# Shaping a helical minibinder against FliS

The starting design was a 65-residue minibinder with four helices, modelled against FliS, a bacterial flagellar secretion chaperone.

Target sequence: MNAYTKNARAAYVKKDLENLSREEIVVKLYEALRIRLQAAIEEINDGNIARKAEHLSRGLAIVLELQASLDMEQGGEIAVNLNSLYNYLVSDLVTANLKNDTQKIVEALKVVEPLLEAWTEIARGKKSEARPEGENVEYVASSSQPDLTAINY

Starting binder sequence: QMTFLERLFEFLSNGEESVFRSVIKKLAFEMFKEFKIEELLTIAIEFFGEDDLEFFEEEEEEEEE

Folding the sequences together gives this model.
């Protein structure tokens, strides 16, 4: 039964997402966004315009959801600035989709990547045990230390 | 207008990419408490439930770069 198969997949994805910390959910959204943008560049280069359009549409949906989740009342000027950055991403990716312009996607990635990097640090810094310390930021991330407490959250 | 965005991207065009990235990271670091994260979880569950394959593909490809 197709409906049962669809419900089983939805329950499986929900279970995976509910096991992540709130900050890790944001990391997953930015990771998905980056993957979609990189795939869109490849599809444009390969001439697969329909596939590119689907990747960019999915990426745009992620940006819009992140933007909608900003608390503009609590965030003040910083929220206004980040909201402007999301507006830029939306406009840039809409243009890329209309014109098949990979440079516009590359420009978007230059914004997405530091955002992803920062959220990854936020998600890991919330553990408080593995202090990221400013000296070896990228080195700390390469550790194979499993998070012993993440299993039960 | 000569907005935050115009000033931000001026760093990039001047070759000051590390400043460009630092400003963007600062936005995230200062704003993470101001995201409605519970709403993001709800939306992510609905969103990725339709695209199960994309959600899980990161573990299979690993890094080839």
């Amino acid at each position: 039964m197709n409906a049962y198969t669809k419900n089983a997949r939805a329950a499986y994805v929900k279970k995976d997402l509910e096991n992540l910390s709130r900050e890790e959910i944001v990391v997953k959204l930015y990771e998905a966004l980056r993957i979609r943008l990189q795939a869109a560049i490849e599809e444009i280069n390969d001439g697969n315009i329909a596939r590119k359009a689907e990747h960019l549409s999915r990426g745009l949906a992620i940006v819009l959801e992140l933007q909608a989740s900003l608390d503009m009342e609590q965030g003040g000027e910083i929220a206004v600035n980040l909201n402007s950055l999301y507006n830029y991403l939306v406009s840039d990716l809409v243009t890329a989709n209309l014109k098949n312009d990979t440079q516009k996607i590359v420009e978007a990635l230059k914004v997405v990547e530091p955002l992803l990097e920062a959220w990854t640090e936020i998600a890991r810094g919330k553990k408080s045990e593995a202090r990221p310390e400013g000296e070896n930021v990228e080195y700390v991330a390469s550790s194979s230390q499993p998070d012993l407490t993440a299993i039960n959250y | 207008q000569m907005t935050f965005l115009e000033r931000l991207f001026e760093f990039l065009s001047n070759g000051e990419e590390s400043v460009f990235r630092s400003v963007i990271k600062k936005l995230a670091f200062e704003m993470f408490k101001e995201f409605k994260i519970e709403e993001l979880l709800t939306i992510a569950i609905e969103f990725f439930g339709e695209d199960d394959l994309e959600f899980f593909e990161e573990e299979e490809e690993e890094e080839e770069e």

Binder helices 1 and 2 lay on a largely nonpolar target surface that included L82, L85, Y88, V111 and W119. A loop ran past target S69 and D71, and helices 3 and 4 reached across to target L17, I25 and L29.

All structures and binding changes here were computed by a model judging predicted interfaces, and none was measured. Each step added several mutations, always in the binder, to the current lead, the best design up to that point.

## Helix 2 and its surroundings

The first step combined F9E, F20N, F29K and E58A, and predicted binding was greatly reduced. The model could not place the variant reliably. In the starting design, binder F9 had rested on target Y88 and V111, F20 on K110, and F29 on A118, E121 and I122, while binder E58 had paired with target K28. Replacing three aromatic rings with polar groups probably removed much of the buried nonpolar surface.

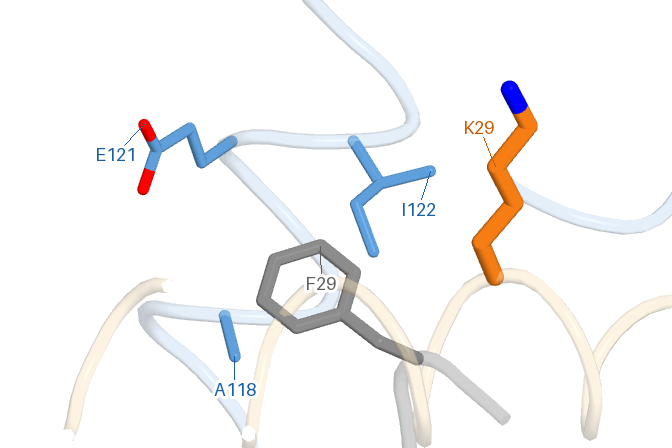
F29K beside target A118, E121 and I122, with the old side chain in gray, the new one in orange and target residues in blue. In every panel, a dashed line is a polar contact in that particular model; the text follows the consensus of the predictions, so the two can differ.

A28G, E34A and E60L together came out far behind in the prediction, again with no dependable pose. Binder A28 had only grazed the target around W119, but glycine can destabilize a helix. Binder E34 had lain against target Q74 and G75 and hydrogen-bonded to D71 through its backbone, a bond alanine could also make. E60 had no lasting contact, so the contacts offered little explanation.

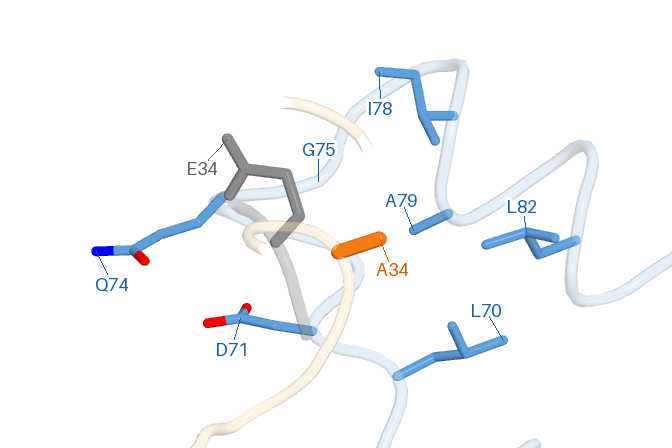
E34A near target L70, D71, Q74 and G75.

With L8R, K25R, G49L and F56M, the design was much less likely to bind, by the model, and its position was unresolved. Binder K25 had formed salt bridges with target E117 and E121, and F56 had covered target V13 and D16. L8 and G49 had been marginal contacts. Arginine preserved the charge at position 25, so a charge placed beside target L85 by L8R was one plausible cost.

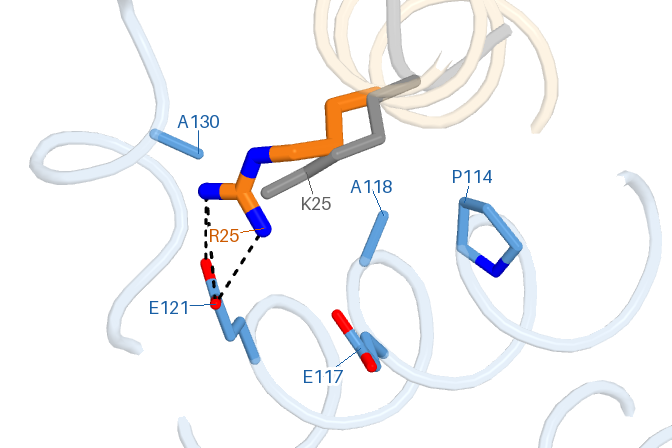
K25R near target P114, E117, A118 and E121.

F4Q, F9W, M31L and K36D were predicted to be strongly deleterious and yielded no trustworthy complex. Binder F4 had touched target N81, and flexible M31 had fitted among target G75, I78, A79 and L82. Branched leucine might have fitted there less well, as might the larger ring at position 9. K36D also put an acid where lysine had lain against acidic target D71.

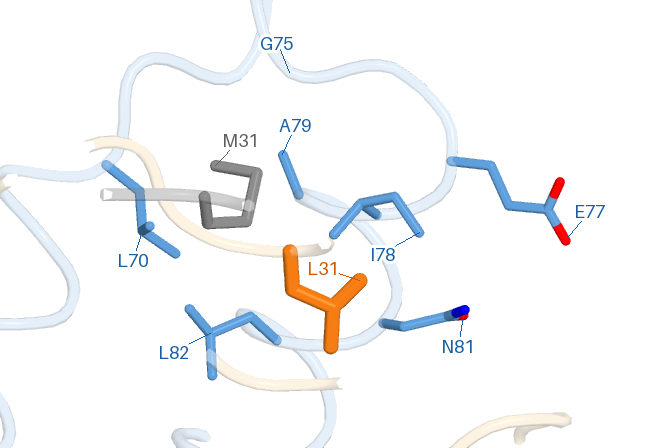
M31L among target L70, G75, I78, A79 and L82, with the variant laid onto the earlier design's pose.

The variant carrying F29Y, F32I, E38S and L40I was predicted to bind more weakly. Binder Y29 kept target A118 and I122 and hydrogen-bonded to E121, while I32 kept W119 and I122 and reached E23. However, binder S38 lost the salt bridge to target R22, and I40 exchanged target L66 for I25. These losses may have outweighed the gains.

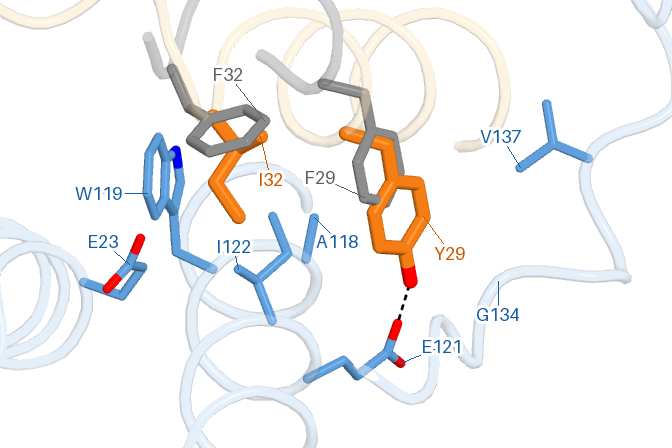
F29Y and F32I near target E23, A118, W119, E121 and I122.

Predicted binding fell sharply with L5G, L27A, F32K and D51K, and no clear pose emerged. Binder L5 had covered target S84, L85 and Y88, and L27 had covered N81 and L82, so both truncations presumably left gaps. F32K brought a charge to nonpolar target W119 and I122, and D51K turned a partner of target R36 into a like charge.

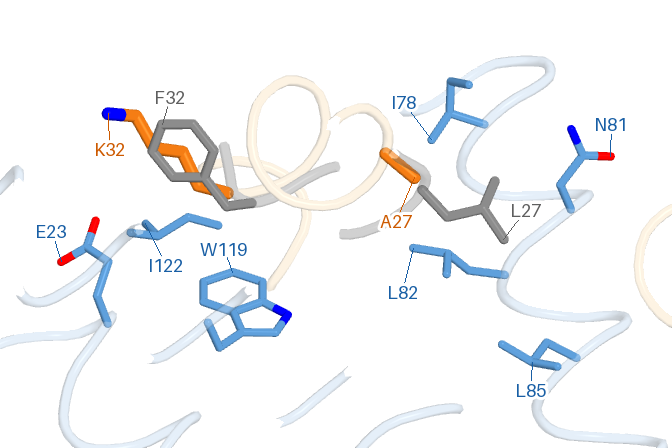
F32K and L27A near target N81, L82, W119 and I122.

## Packing along both halves of the binder

F9L, E16D, L40I and F56T left the design far behind in the prediction. Binder L9 held target Y88 but no longer reached V111. I40 again gave up target L66, moving toward I25 and V26, and T56 lost target V13 and D16. Position 16 stayed clear of the target, while binder E38 lost its salt bridge to target R22. Several small losses apparently added up.

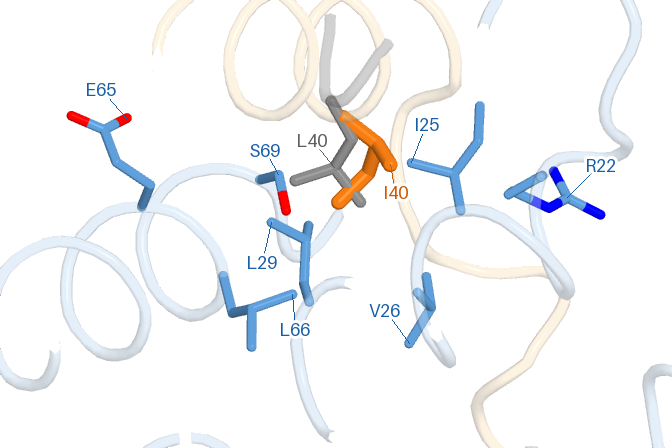
L40I near target I25, V26, L66 and S69.

The next step, F9P, F32H, D52K and E58R, was predicted to bind far more weakly and could not be positioned with confidence. Proline probably distorted helix 1 where it met target Y88, and histidine made the contact with target W119 more polar. Binder D52 had no steady partner, but E58R reversed the charge facing target K28. The starting design remained the current lead.

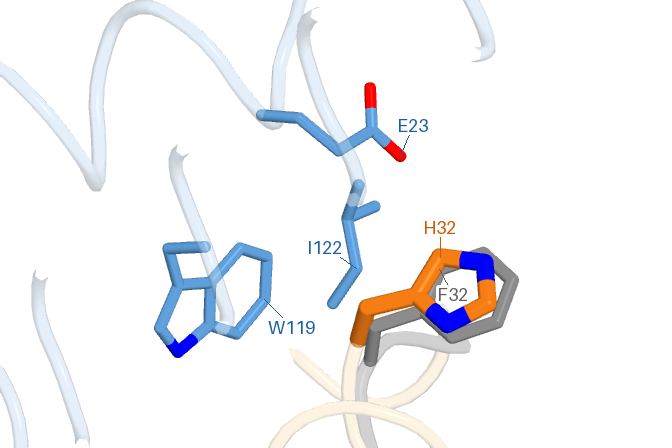
F32H beside target E23, W119 and I122.

## Helix 3 and the contacts beyond it

With A44F, F48H and L53P, predicted binding was improved. Binder A44 had scarcely reached the target, whereas F44 lay against L17, L20, I25 and K28. Position 48 left target L17, L29 and A32, and its histidine settled on V13 and hydrogen-bonded to D16. Position 53 made no steady contact, and the pose shifted. The new ring seemed to fill an underused nonpolar patch while histidine found a polar partner. All three mutations were carried forward.

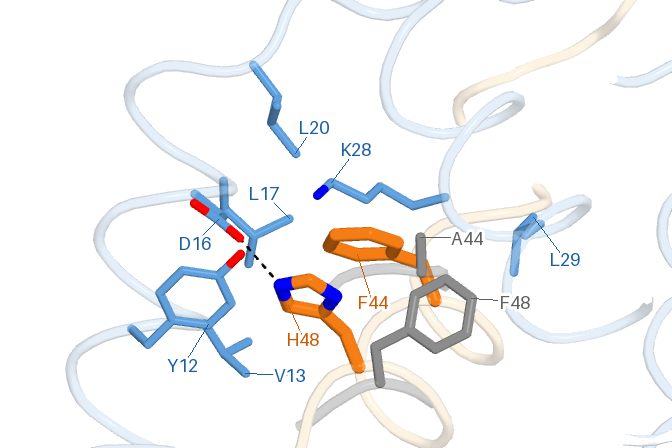
A44F and F48H near target V13, D16, L17, L20 and K28.

R7K, K36P, I37E and H48F made binding much less likely, by the model. The restored binder F48 lay on target K28, L29 and A32, without the bond to D16. Proline, which has no backbone amide hydrogen, lost the bond from position 36 to target S69, and the neighbouring bond from binder E34 to target D71 also disappeared. Binder E37 still touched target R22, and position 7 stayed free. Lost hydrogen bonds were a likely cause, though the reversion was not tested alone.

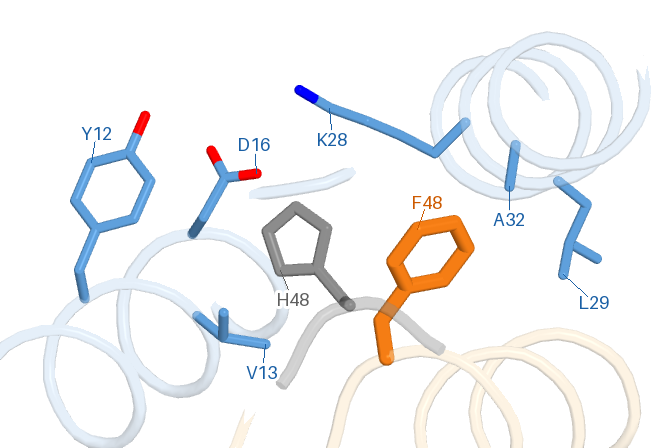
H48F near target V13, D16, K28, L29 and A32.

## The face of helix 2 and the following loop

F20W, F32I and E60W were predicted to be highly deleterious, leaving the binding mode uncertain. Binder F20 had rested on target K110, where tryptophan may have been too bulky. Isoleucine at position 32 had earlier preserved contact with target W119 and I122, and E60 had no regular partner, so the cause remained unclear.

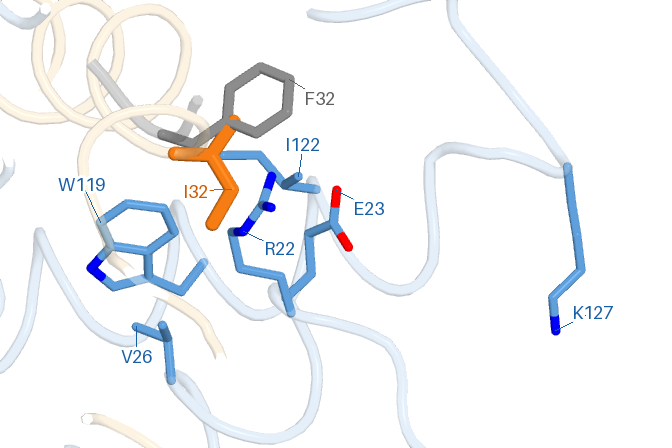
F32I near target R22, E23, W119 and I122.

A large drop in predicted binding followed L5Y, K25Y, A28G and E60R. The binder adopted a different pose, in which Y5 had left target S84, L85 and Y88. Binder Y25 touched target I122 but could not replace the salt bridges to E117 and E121. G28 made only glancing contact and R60 none that lasted. The lost packing and charge pairs had probably helped hold the earlier orientation.

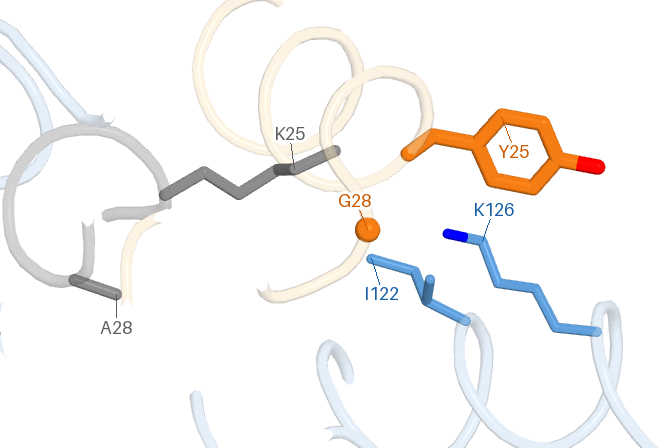
K25Y and A28G near target I122 and K126, with the old binder laid onto the new pose.

R7I, F29Y, E34K and F35I came out ahead in the prediction. Binder K34 kept the backbone bond to target D71 while removing the like-charge pairing with it. I35 gave up target L66, L82 and Y86, retained L70 and W119, and gained a backbone hydrogen bond to R22 as the pose shifted. Binder Y29 again bonded to target E121, and I7 had no steady contact. Charge relief and a reseated loop may have helped, since F29Y had also appeared in a losing set. This variant became the current lead.

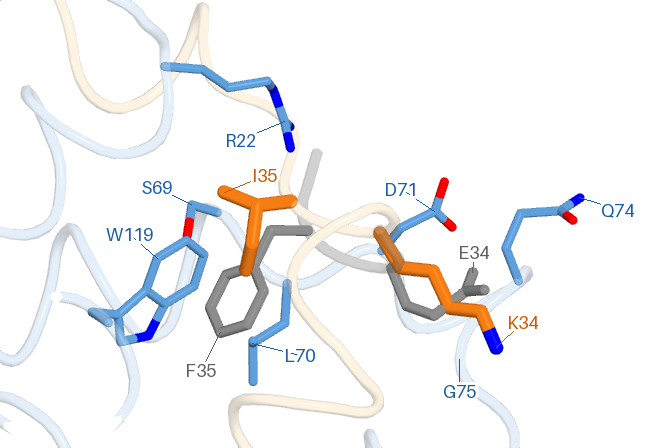
F35I and E34K near target R22, L70, D71, Q74 and W119.

The combination of I24T, Y29D, F55Y and E64T was predicted to bind much more weakly, with no reliable placement. Binder I24 had sat among target L85, V111, P114 and L115, a poor environment for a hydroxyl group. Y29D replaced a ring with an acid beside target E121. F55 and E64 had made little or no contact, which made the helix 2 mutations the likelier causes.

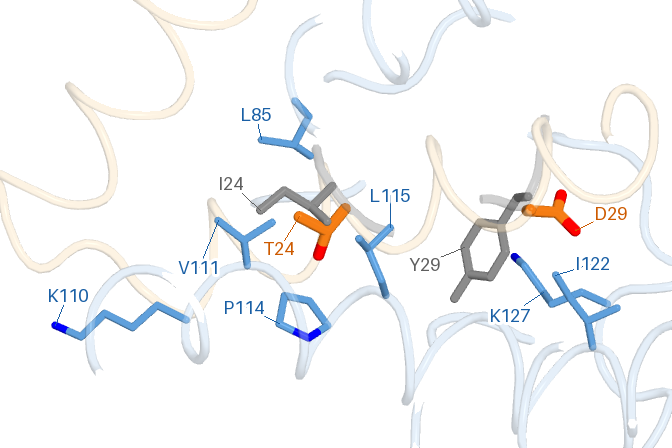
I24T and Y29D near target L85, V111, P114, L115 and I122, with the variant laid onto the earlier design's pose.

F32A, G49T, D51E and E59V were together predicted to be beneficial. Binder A32 still touched target W119 and I122 and added a backbone hydrogen bond to R22. T49 reached target R9, while E51 and V59 had no steady partners. The pose shifted, and binder F4, I7 and F11 all met target V140. Alanine may have allowed a closer fit than the larger replacements tried at position 32, although its effect was not isolated. All four mutations entered the current lead.

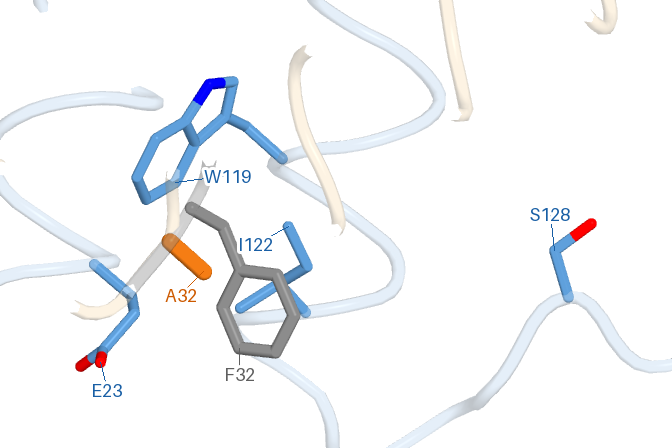
F32A near target E23, W119 and I122.

K25R, E30F, L40R and V59S greatly reduced predicted binding. Binder R25 kept its salt bridges, F30 stayed on target I78, and S59 remained free. R40 paired with target E65 but lost L29 and L66, and helix 1 lost V140 as the pose shifted. The new salt bridge apparently did not make up for the lost nonpolar packing.

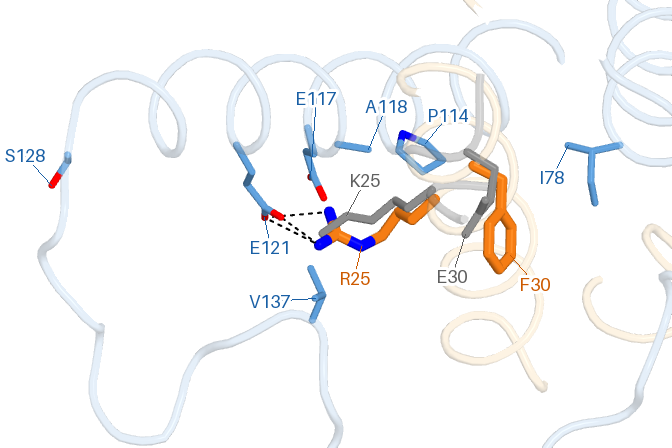
K25R and E30F near target I78, P114, E117 and E121.

## What the predictions favored against FliS

The best design was the lead established by F32A, G49T, D51E and E59V, which also carried A44F, F48H, L53P, R7I, F29Y, E34K and F35I. It was predicted to bind far more tightly than the starting design, with a confidently modelled interface.

Final binder sequence: QMTFLEILFEFLSNGEESVFRSVIKKLAYEMAKKIKIEELLTIFIEFHTEEDPEFFEEVEEEEEE

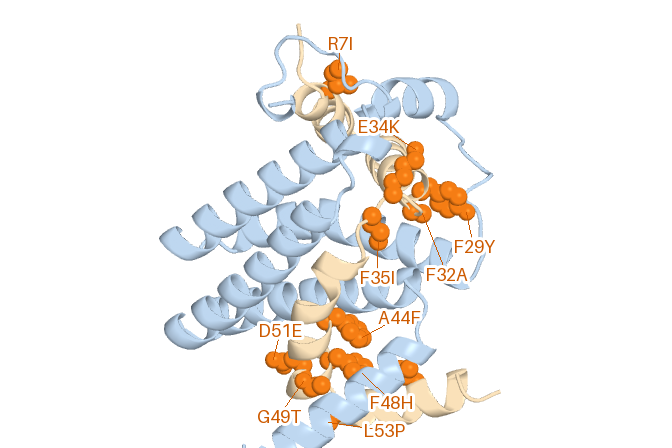
The whole final complex, with the target in pale blue, the binder in pale orange and side chains that differ from the start as orange spheres.

Because mutations came in groups, the preferences at single positions were inferences. The predictions favored nonpolar side chains at binder L5, F9, I24, L27 and M31, covering the target surface from I78 to Y88 and around V111 and L115. They also favored binder L40 against target L29 and L66, and an aromatic ring at position 44 against target L17 and I25. Beside target W119, the smaller A32 and I35 sufficed, with their backbones bonding to target R22.

Among polar contacts, the model favored basic binder R21 and K25 facing the acidic patch at target E117 and E121, lysines at positions 34 and 36 with backbone bonds to target D71 and S69, and histidine at position 48 beside target D16. It disfavored sets that put charges on nonpolar patches, acids beside target acids, glycine in helices 1 and 2, or proline at positions 9 and 36.